Scientist: What surface does this antibody Fv cover on its target, a bacteriophage protein?

The target: MEVRIKSVNGSSPLPANLQMDVVYKAVRIDANRMKVTCDDGQVITTSISKSGYLGDWGEWEILSEDSQQ

The starting Fv: VH: EVQLLESGGGLVQPGGSLRLSCAASGFTLDGGIMSWVRQAPGKGLEWVSSITLALGDTYYADSVKGRFTISRDNSKNTLYLQMNSLRAEDTAVYYCARLGTSGKGGGSGGHVWGQGTTVTVSS VL: QAVLTQPASLSASPGASASLTCTLRSGINVGYSAIYWYQQKPGSPPQYLLRYYSDSNKQQGSGVPSRFSGSKDASANAGILLISGLQSEDEADYYCMIRRSYRWVFGGGTKLTVL

The predicted pose of the binder on its target:
Amino acid sequence: MEVRIKSVNGSSPLPANLQMDVVYKAVRIDANRMKVTCDDGQVITTSISKSGYLGDWGEWEILSEDSQQ
Amino acid sequence: EVQLLESGGGLVQPGGSLRLSCAASGFTLDGGIMSWVRQAPGKGLEWVSSITLALGDTYYADSVKGRFTISRDNSKNTLYLQMNSLRAEDTAVYYCARLGTSGKGGGSGGHVWGQGTTVTVSS
Amino acid sequence: QAVLTQPASLSASPGASASLTCTLRSGINVGYSAIYWYQQKPGSPPQYLLRYYSDSNKQQGSGVPSRFSGSKDASANAGILLISGLQSEDEADYYCMIRRSYRWVFGGGTKLTVL
């Protein structure tokens, strides 16, 4: 599936391997979590709606998801 | 002491094939991104292909898509570029390069380039 | 239209400063782009210098002198590599790069001459 940063919350800077307006490849773990491959190839596990990687619990948006059925 | 060493360059006719190798030392091919970047004589740097080492996803420049295949062999700690249907415009020095991970979600862990291997496509 | 535009050449005197620009095309906001910089000397592979996203999110390459620094000019939509206290060994080609997803996009390079 493809994801993008929707919002960054609070004053904490983005990690250096994540950028606004960039589409990332992700693999869903469950309803609330995914693995995202960052700009430098690091794979992070993050909540979709309350991500600690996006400042103070920012959000990801899902742009497309594989239809597996 | 991270090192990358490319090999497999040479002279090849248009339409021919060549396989480049990039032997890695000082790290394992289990995280980060490795890329092939080429430089035609007297020209700038051109990204060719990348592989994400954790999940194995591959990406290609439009100019090489369908003709080139990036791959790796973790048991040999080696990255490959299979080049098919070669054209004169593929003539370049080919570098392998690594963008490592910080392990903390910040910054690159290192950006290492090999010495390059020369590919000449000529009739 | 090129994604990244760099001037082809720049000259500066030893001990002076050089400001190398990397202009992003319309539609790509420099404020949301991490700018990577590389030095390449004749006959050698490129070497990583630094990455600049913001003053709070930047990285100096290992062993790269602090006289190399990154910044941005938002009004020009450009990344900037500043080299202060120029030395003769700083004579090289300099490339900027941004990531568009997992693709690398290089500028055309600037040849810096130290006279």

Colleague: It covers two target loops, around Leu14 to Val23 and at Asp39 and Asp40, plus the adjoining strands. Numbering runs sequentially along each chain, not by an antibody scheme. Every structure and outcome here is predicted rather than measured.

Scientist: With the start as the reference, would heavy-chain T101L + light-chain R51I + light-chain N57M compromise the hold?

Colleague: Yes, the predicted hold weakens. Light-chain Asn57 hydrogen-bonds to the target's Leu14 backbone and lies against Ala16, while the other two positions only graze the target. Methionine lacks that amide, but no reliable pose emerges to assign blame.

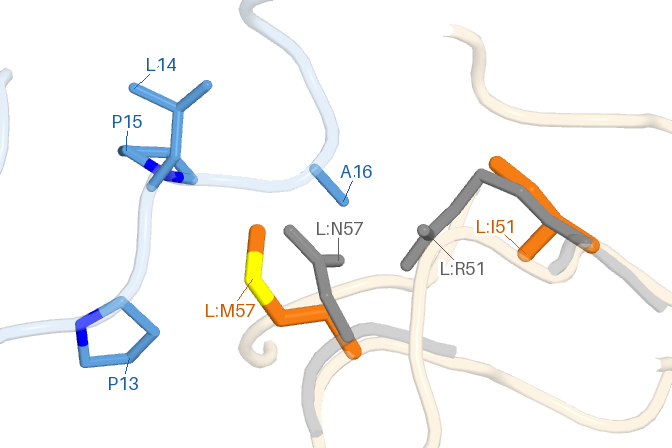
Light-chain N57M + R51I near target Pro13 to Ala16, with old side chains gray, new ones orange and target residues blue. In every panel, a dashed line is a polar contact in that particular model; some don't hold up in repeat predictions, and the text doesn't count them.

Scientist: How does heavy-chain A54I + light-chain Y32D affect the bound state?

Colleague: The modelled complex is destabilised, with no clear pose. Heavy-chain Ala54 makes little contact, but light-chain Tyr32 rests on target Met20 and Asp21, where aspartate could lose packing and meet a like charge.

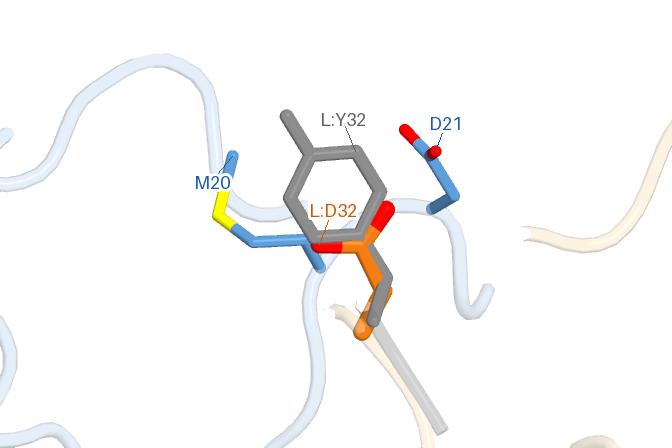
Light-chain Y32D, overlaid on the reference pose, beside target Met20 and Asp21.

Scientist: Is heavy-chain G32A favourable?

Colleague: No, it is predicted to be unfavourable. The glycine skims target Asp40 and Gly41. A methyl group might crowd them or restrict the binder's backbone, though the variant's placement is uncertain.

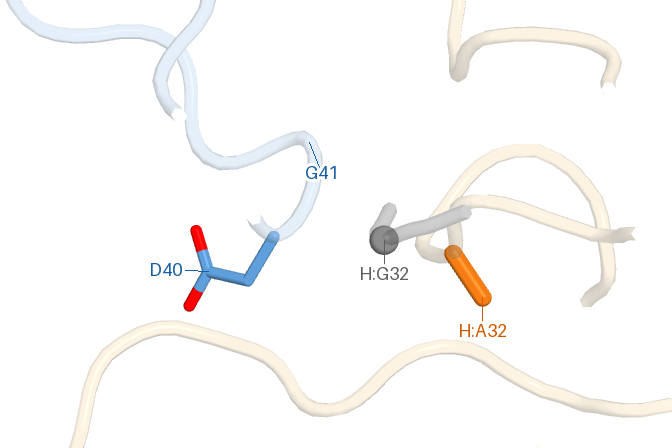
Heavy-chain G32A, overlaid on the reference pose, beside target Asp40 and Gly41.

Scientist: Give me a call on heavy-chain D57L: keep, cut, or indifferent?

Colleague: Cut; predicted binding worsens. The aspartate forms a salt bridge with target Lys25. Leucine cannot, which may be why no dependable pose remains.

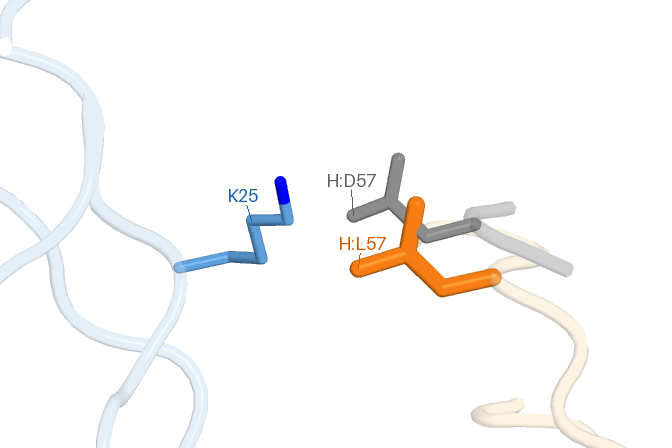
Heavy-chain D57L beside target Lys25.

Scientist: Does heavy-chain I33Y + light-chain R99L + light-chain Y102F make a better binder?

Colleague: No, a worse one is predicted, without a settled pose. In the reference, heavy-chain Ile33 contacts target Asp40 and Gly41, light-chain Arg99 salt-bridges target Asp39, and light-chain Tyr102 hydrogen-bonds to the target backbone at Lys25 and Thr37. Disturbing any of these could be responsible.

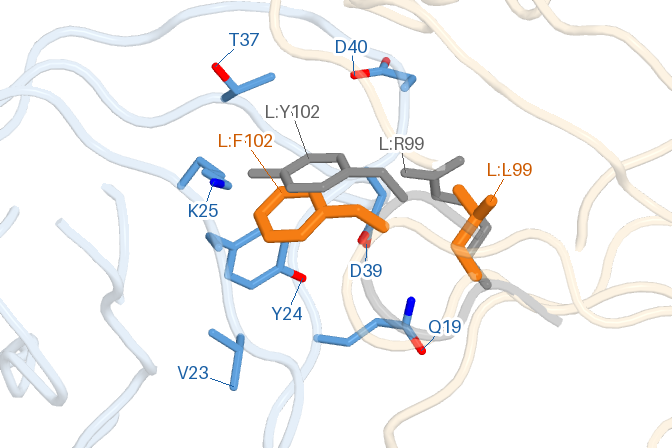
Light-chain R99L + Y102F with target Gln19, Lys25, Thr37 and Asp39.

Scientist: Should I prioritise heavy-chain G31T + I33L + K104G?

Colleague: Yes, predicted binding rises, and this becomes the reference. Heavy-chain Leu33 keeps the backbone hydrogen bond to target Asp40 with less packing, heavy-chain Thr31 now brushes target Gly41, and heavy-chain position 104 still makes no steady contact. The pose shifts, bringing light-chain Tyr53 onto target Leu14 and Ala16 while light-chain Ala34 loses its bond to target Gln19. No single substitution can be credited.

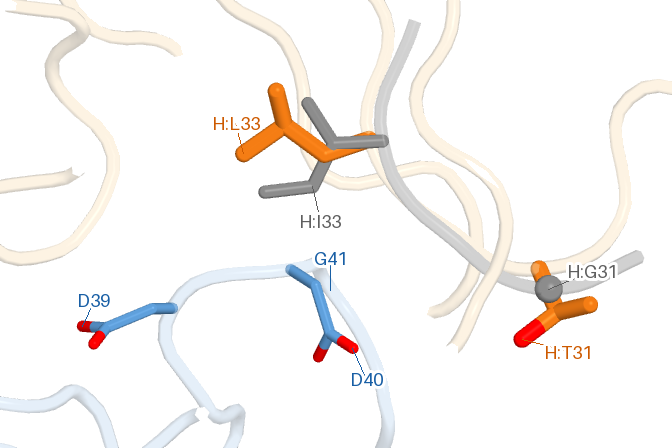
Heavy-chain G31T + I33L beside target Asp39, Asp40 and Gly41.

Scientist: Would light-chain S33L + R99L loosen the hold?

Colleague: Unlikely; the predicted hold tightens greatly, making this the reference. Light-chain Leu33 packs against target Gln19, which serine hardly reaches. Light-chain Leu99 gives up arginine's contacts with target Ala16 and Asp40 but keeps those with Gln19 and Asp39. Heavy-chain Ser102 gains a hydrogen bond to target Asp40. R99L also appears in an earlier losing variant, so its company seems to matter.

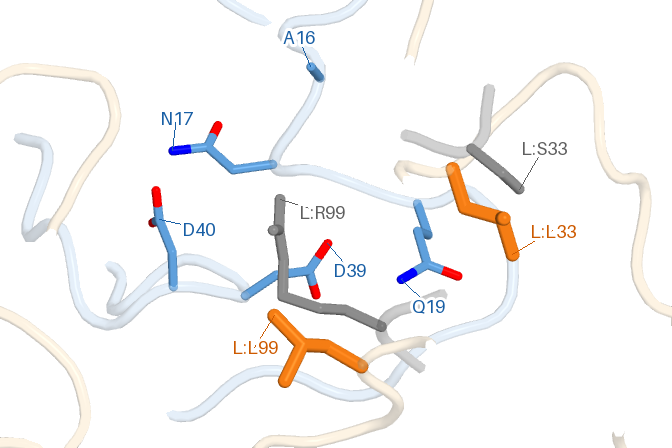
Light-chain S33L + R99L with target Ala16, Gln19, Asp39 and Asp40.

Scientist: How would you characterise the impact of heavy-chain G32Y + light-chain L99I + light-chain R100P?

Colleague: The computed bound state is strongly destabilised and cannot be placed reliably. Light-chain Arg100 hydrogen-bonds to target Gln19 and leans on Val22. Proline could remove those contacts and, with a beta-branched isoleucine next door, distort the loop. Replacing heavy-chain Gly32, already unfavourable with alanine, is also suspect.

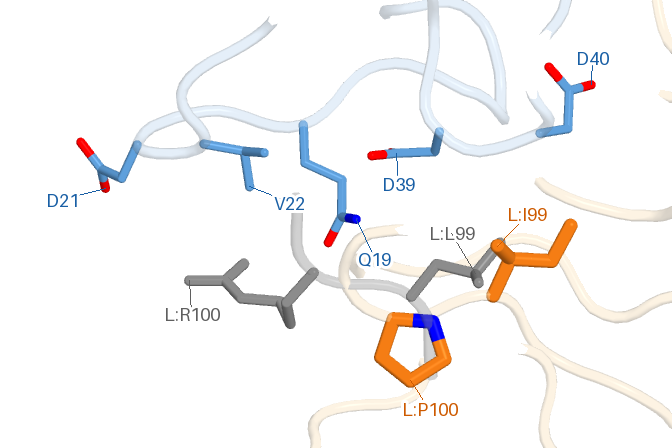
Light-chain L99I + R100P near target Gln19, Val22 and Asp39.

Scientist: Is heavy-chain S102N + light-chain Y53N + light-chain Y102D a favourable change?

Colleague: No, it is predicted to be very unfavourable, leaving no trustworthy pose. It alters a serine bonded to target Asp40 and removes two rings, one against target Ala16, the other across target Tyr24, Lys25 and Thr37. Lost aromatic packing is a plausible cause.

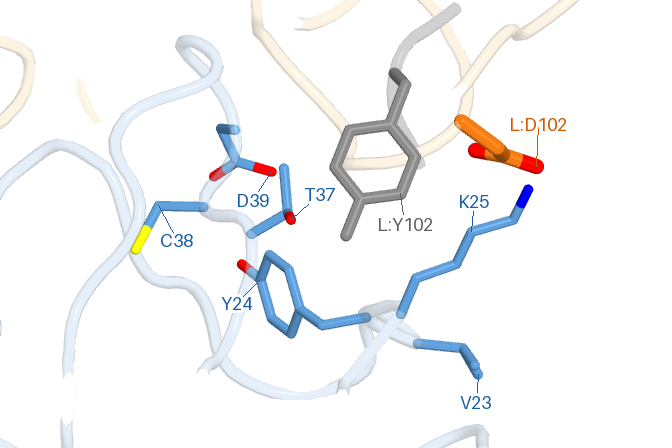
Light-chain Y102D with target Tyr24, Lys25, Thr37 and Asp39.

Scientist: Keep, cut, or indifferent on heavy-chain L99H + G103Q?

Colleague: Indifferent; predicted binding is about flat, so the reference stays. Histidine sits against target Asp40 as leucine does, and glutamine loses only glycine's faint touch on target Gln42. Light-chain contacts are both gained and lost, perhaps cancelling out.

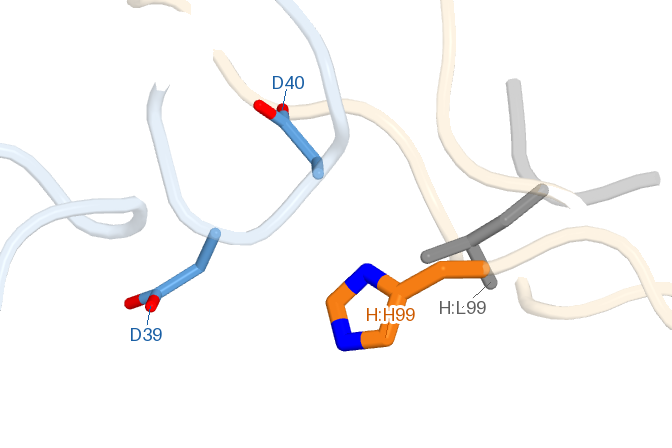
Heavy-chain L99H beside target Asp39 and Asp40.

Scientist: Does heavy-chain L33I + light-chain Y102W improve the binder?

Colleague: No, it is predicted to be far worse. Tryptophan covers more target surface but trades tyrosine's hydrogen bonds to the backbone of Lys25 and Thr37 for bonding to Cys38. Isoleucine contacts target Asp40 and Gly41 without leucine's backbone bond. It makes that bond in the starting design, so the loss seems to depend on context.

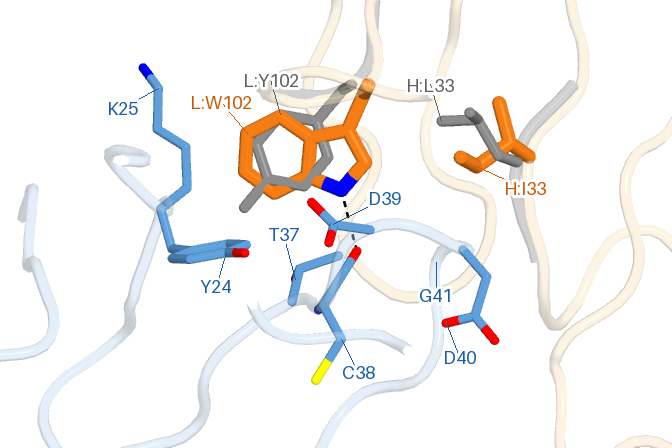
Heavy-chain L33I + light-chain Y102W with target Tyr24, Lys25 and Thr37 to Gly41.

Scientist: Does light-chain A34Q deserve priority?

Colleague: Yes, expected binding rises, and this is the new reference. Alanine scarcely reaches target Ala16, whereas the longer, polar glutamine hydrogen-bonds to its backbone. It also lies against target Gln19 and bonds to it through its own backbone. The pose shifts, with heavy-chain Thr31 and Gly32 bonding to the target's Gly41 backbone as contacts with Gln42 and Val43 recede. The added hydrogen bonds probably explain the gain.

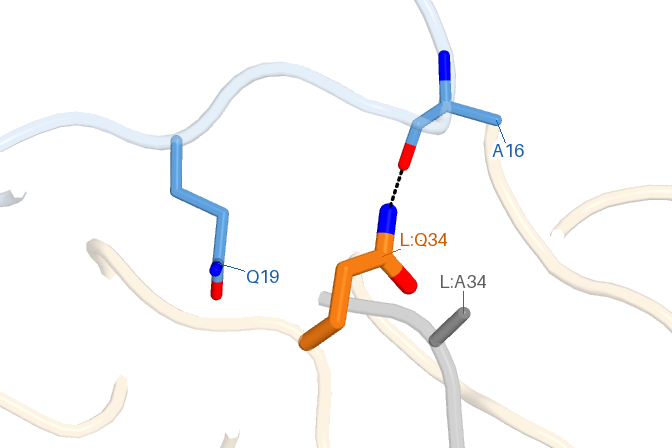
Light-chain A34Q beside target Ala16 and Gln19.

Scientist: Would light-chain Y32R compromise the hold?

Colleague: Unlikely; the predicted hold is about the same, and the reference stands. Arginine preserves tyrosine's packing against target Met20 and Asp21 and adds a salt bridge to Asp21. The cost of stripping water from those charges may offset their attraction.

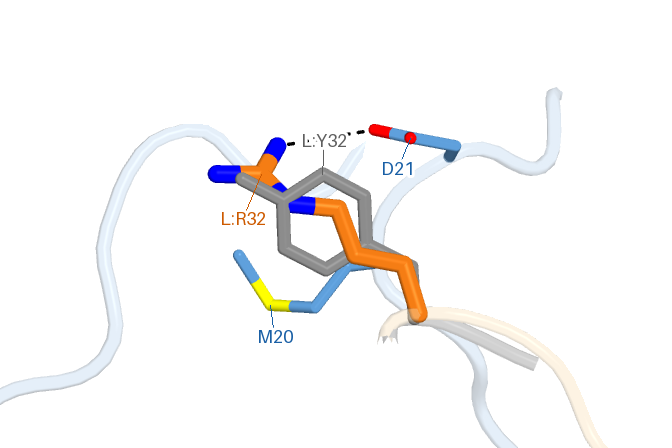
Light-chain Y32R beside target Met20 and Asp21.

Scientist: What does heavy-chain S108Q do to the bound state?

Colleague: Its modelled stability is essentially unaltered, so serine stays. Either side chain only grazes target Gln42, apparently too lightly to matter.

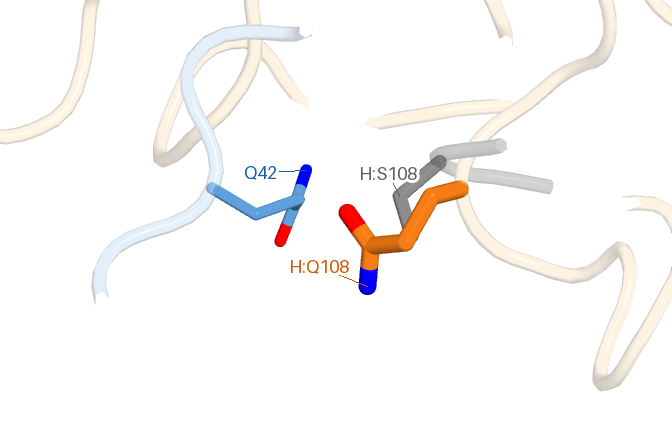
Heavy-chain S108Q beside target Gln42.

Scientist: Is heavy-chain T31N + light-chain L33N favourable?

Colleague: It is predicted to be neutral and is not carried forward. Threonine's bond to target Gly41 disappears and leucine's packing against target Gln19 fades. Light-chain Asn57 gains contact with target Ala16, possibly compensating.

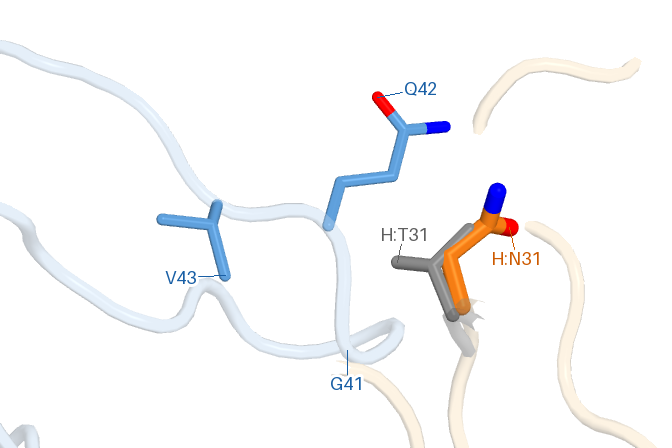
Heavy-chain T31N near target Gly41, Gln42 and Val43.

Scientist: And your call on light-chain L33N alone?

Colleague: Indifferent; computed binding is roughly flat, and leucine stays. Asparagine only brushes target Gln19, suggesting that leucine's packing there is dispensable in this reference.

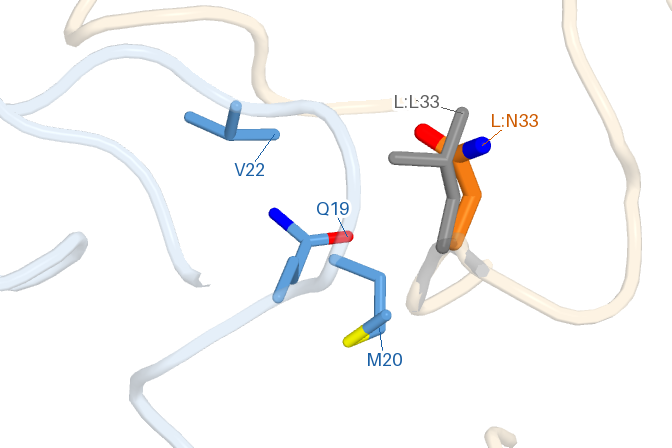
Light-chain L33N near target Gln19, Met20 and Val22.

Scientist: Does heavy-chain T52V + light-chain L33W make a better binder?

Colleague: No, the prediction is a worse one. Valine meets target Thr37 as threonine does, and tryptophan extends beyond target Gln19 onto Asp21 and Val22. However, heavy-chain Thr31 and Gly32 lose their bonds to target Gly41. The bulky ring may nudge the Fv, though valine could contribute too.

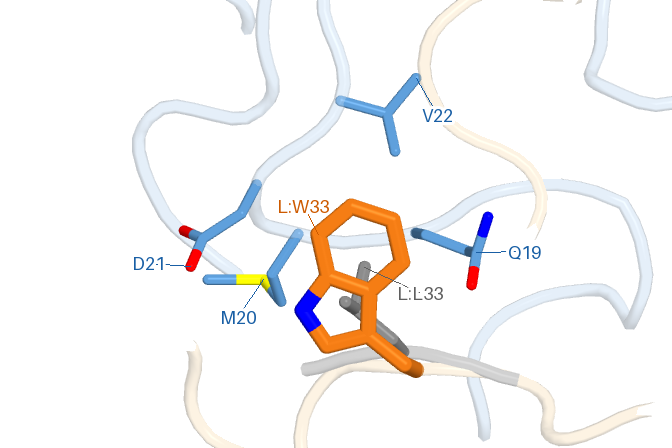
Light-chain L33W beside target Gln19 to Val22.

Scientist: Which variant ranks highest overall?

Colleague: The one combining heavy-chain G31T + I33L + K104G with light-chain S33L + A34Q + R99L. Its predicted binding is far better than the start's, and its interface is confidently modelled.

Its sequence: VH: EVQLLESGGGLVQPGGSLRLSCAASGFTLDTGLMSWVRQAPGKGLEWVSSITLALGDTYYADSVKGRFTISRDNSKNTLYLQMNSLRAEDTAVYYCARLGTSGGGGGSGGHVWGQGTTVTVSS VL: QAVLTQPASLSASPGASASLTCTLRSGINVGYLQIYWYQQKPGSPPQYLLRYYSDSNKQQGSGVPSRFSGSKDASANAGILLISGLQSEDEADYYCMILRSYRWVFGGGTKLTVL

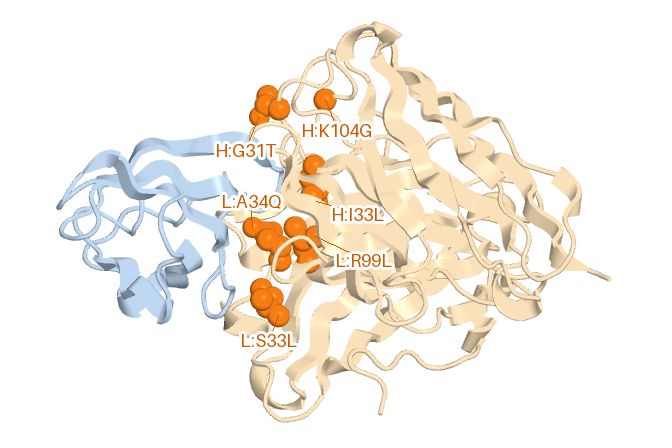
The whole final complex, target pale blue and binder pale orange, with side chains that differ from the start as orange spheres.

Scientist: So what does this target want from a binder?

Colleague: The predictions favour hydrogen bonds to its backbone, supported by packing. On the light chain, that means tyrosine at 102 for target Lys25 and Thr37, glutamine at 34 for target Ala16 and Gln19, and asparagine at 57 for target Leu14, although only the glutamine is tested alone. Leucine suits light-chain 99 beside target Asp39, and either tyrosine or arginine at light-chain 32 covers target Met20 and Asp21.

On the heavy chain, they favour Gly32 and Leu33 pairing backbone to backbone with target Gly41 and Asp40, with heavy-chain Leu99 and Thr101 against that aspartate. Heavy-chain Asp57 is preferred over leucine in the starting design, though its salt bridge is absent from the final model.

They argue against enlarging heavy-chain Gly32 and, from combined substitutions only, against replacing light-chain Tyr102 or putting aspartate at light-chain 32 or proline at light-chain 100. Extra contact is not enough either: both tryptophan variants touch more of the target at the substituted position, yet lose backbone hydrogen bonds and are predicted to bind worse.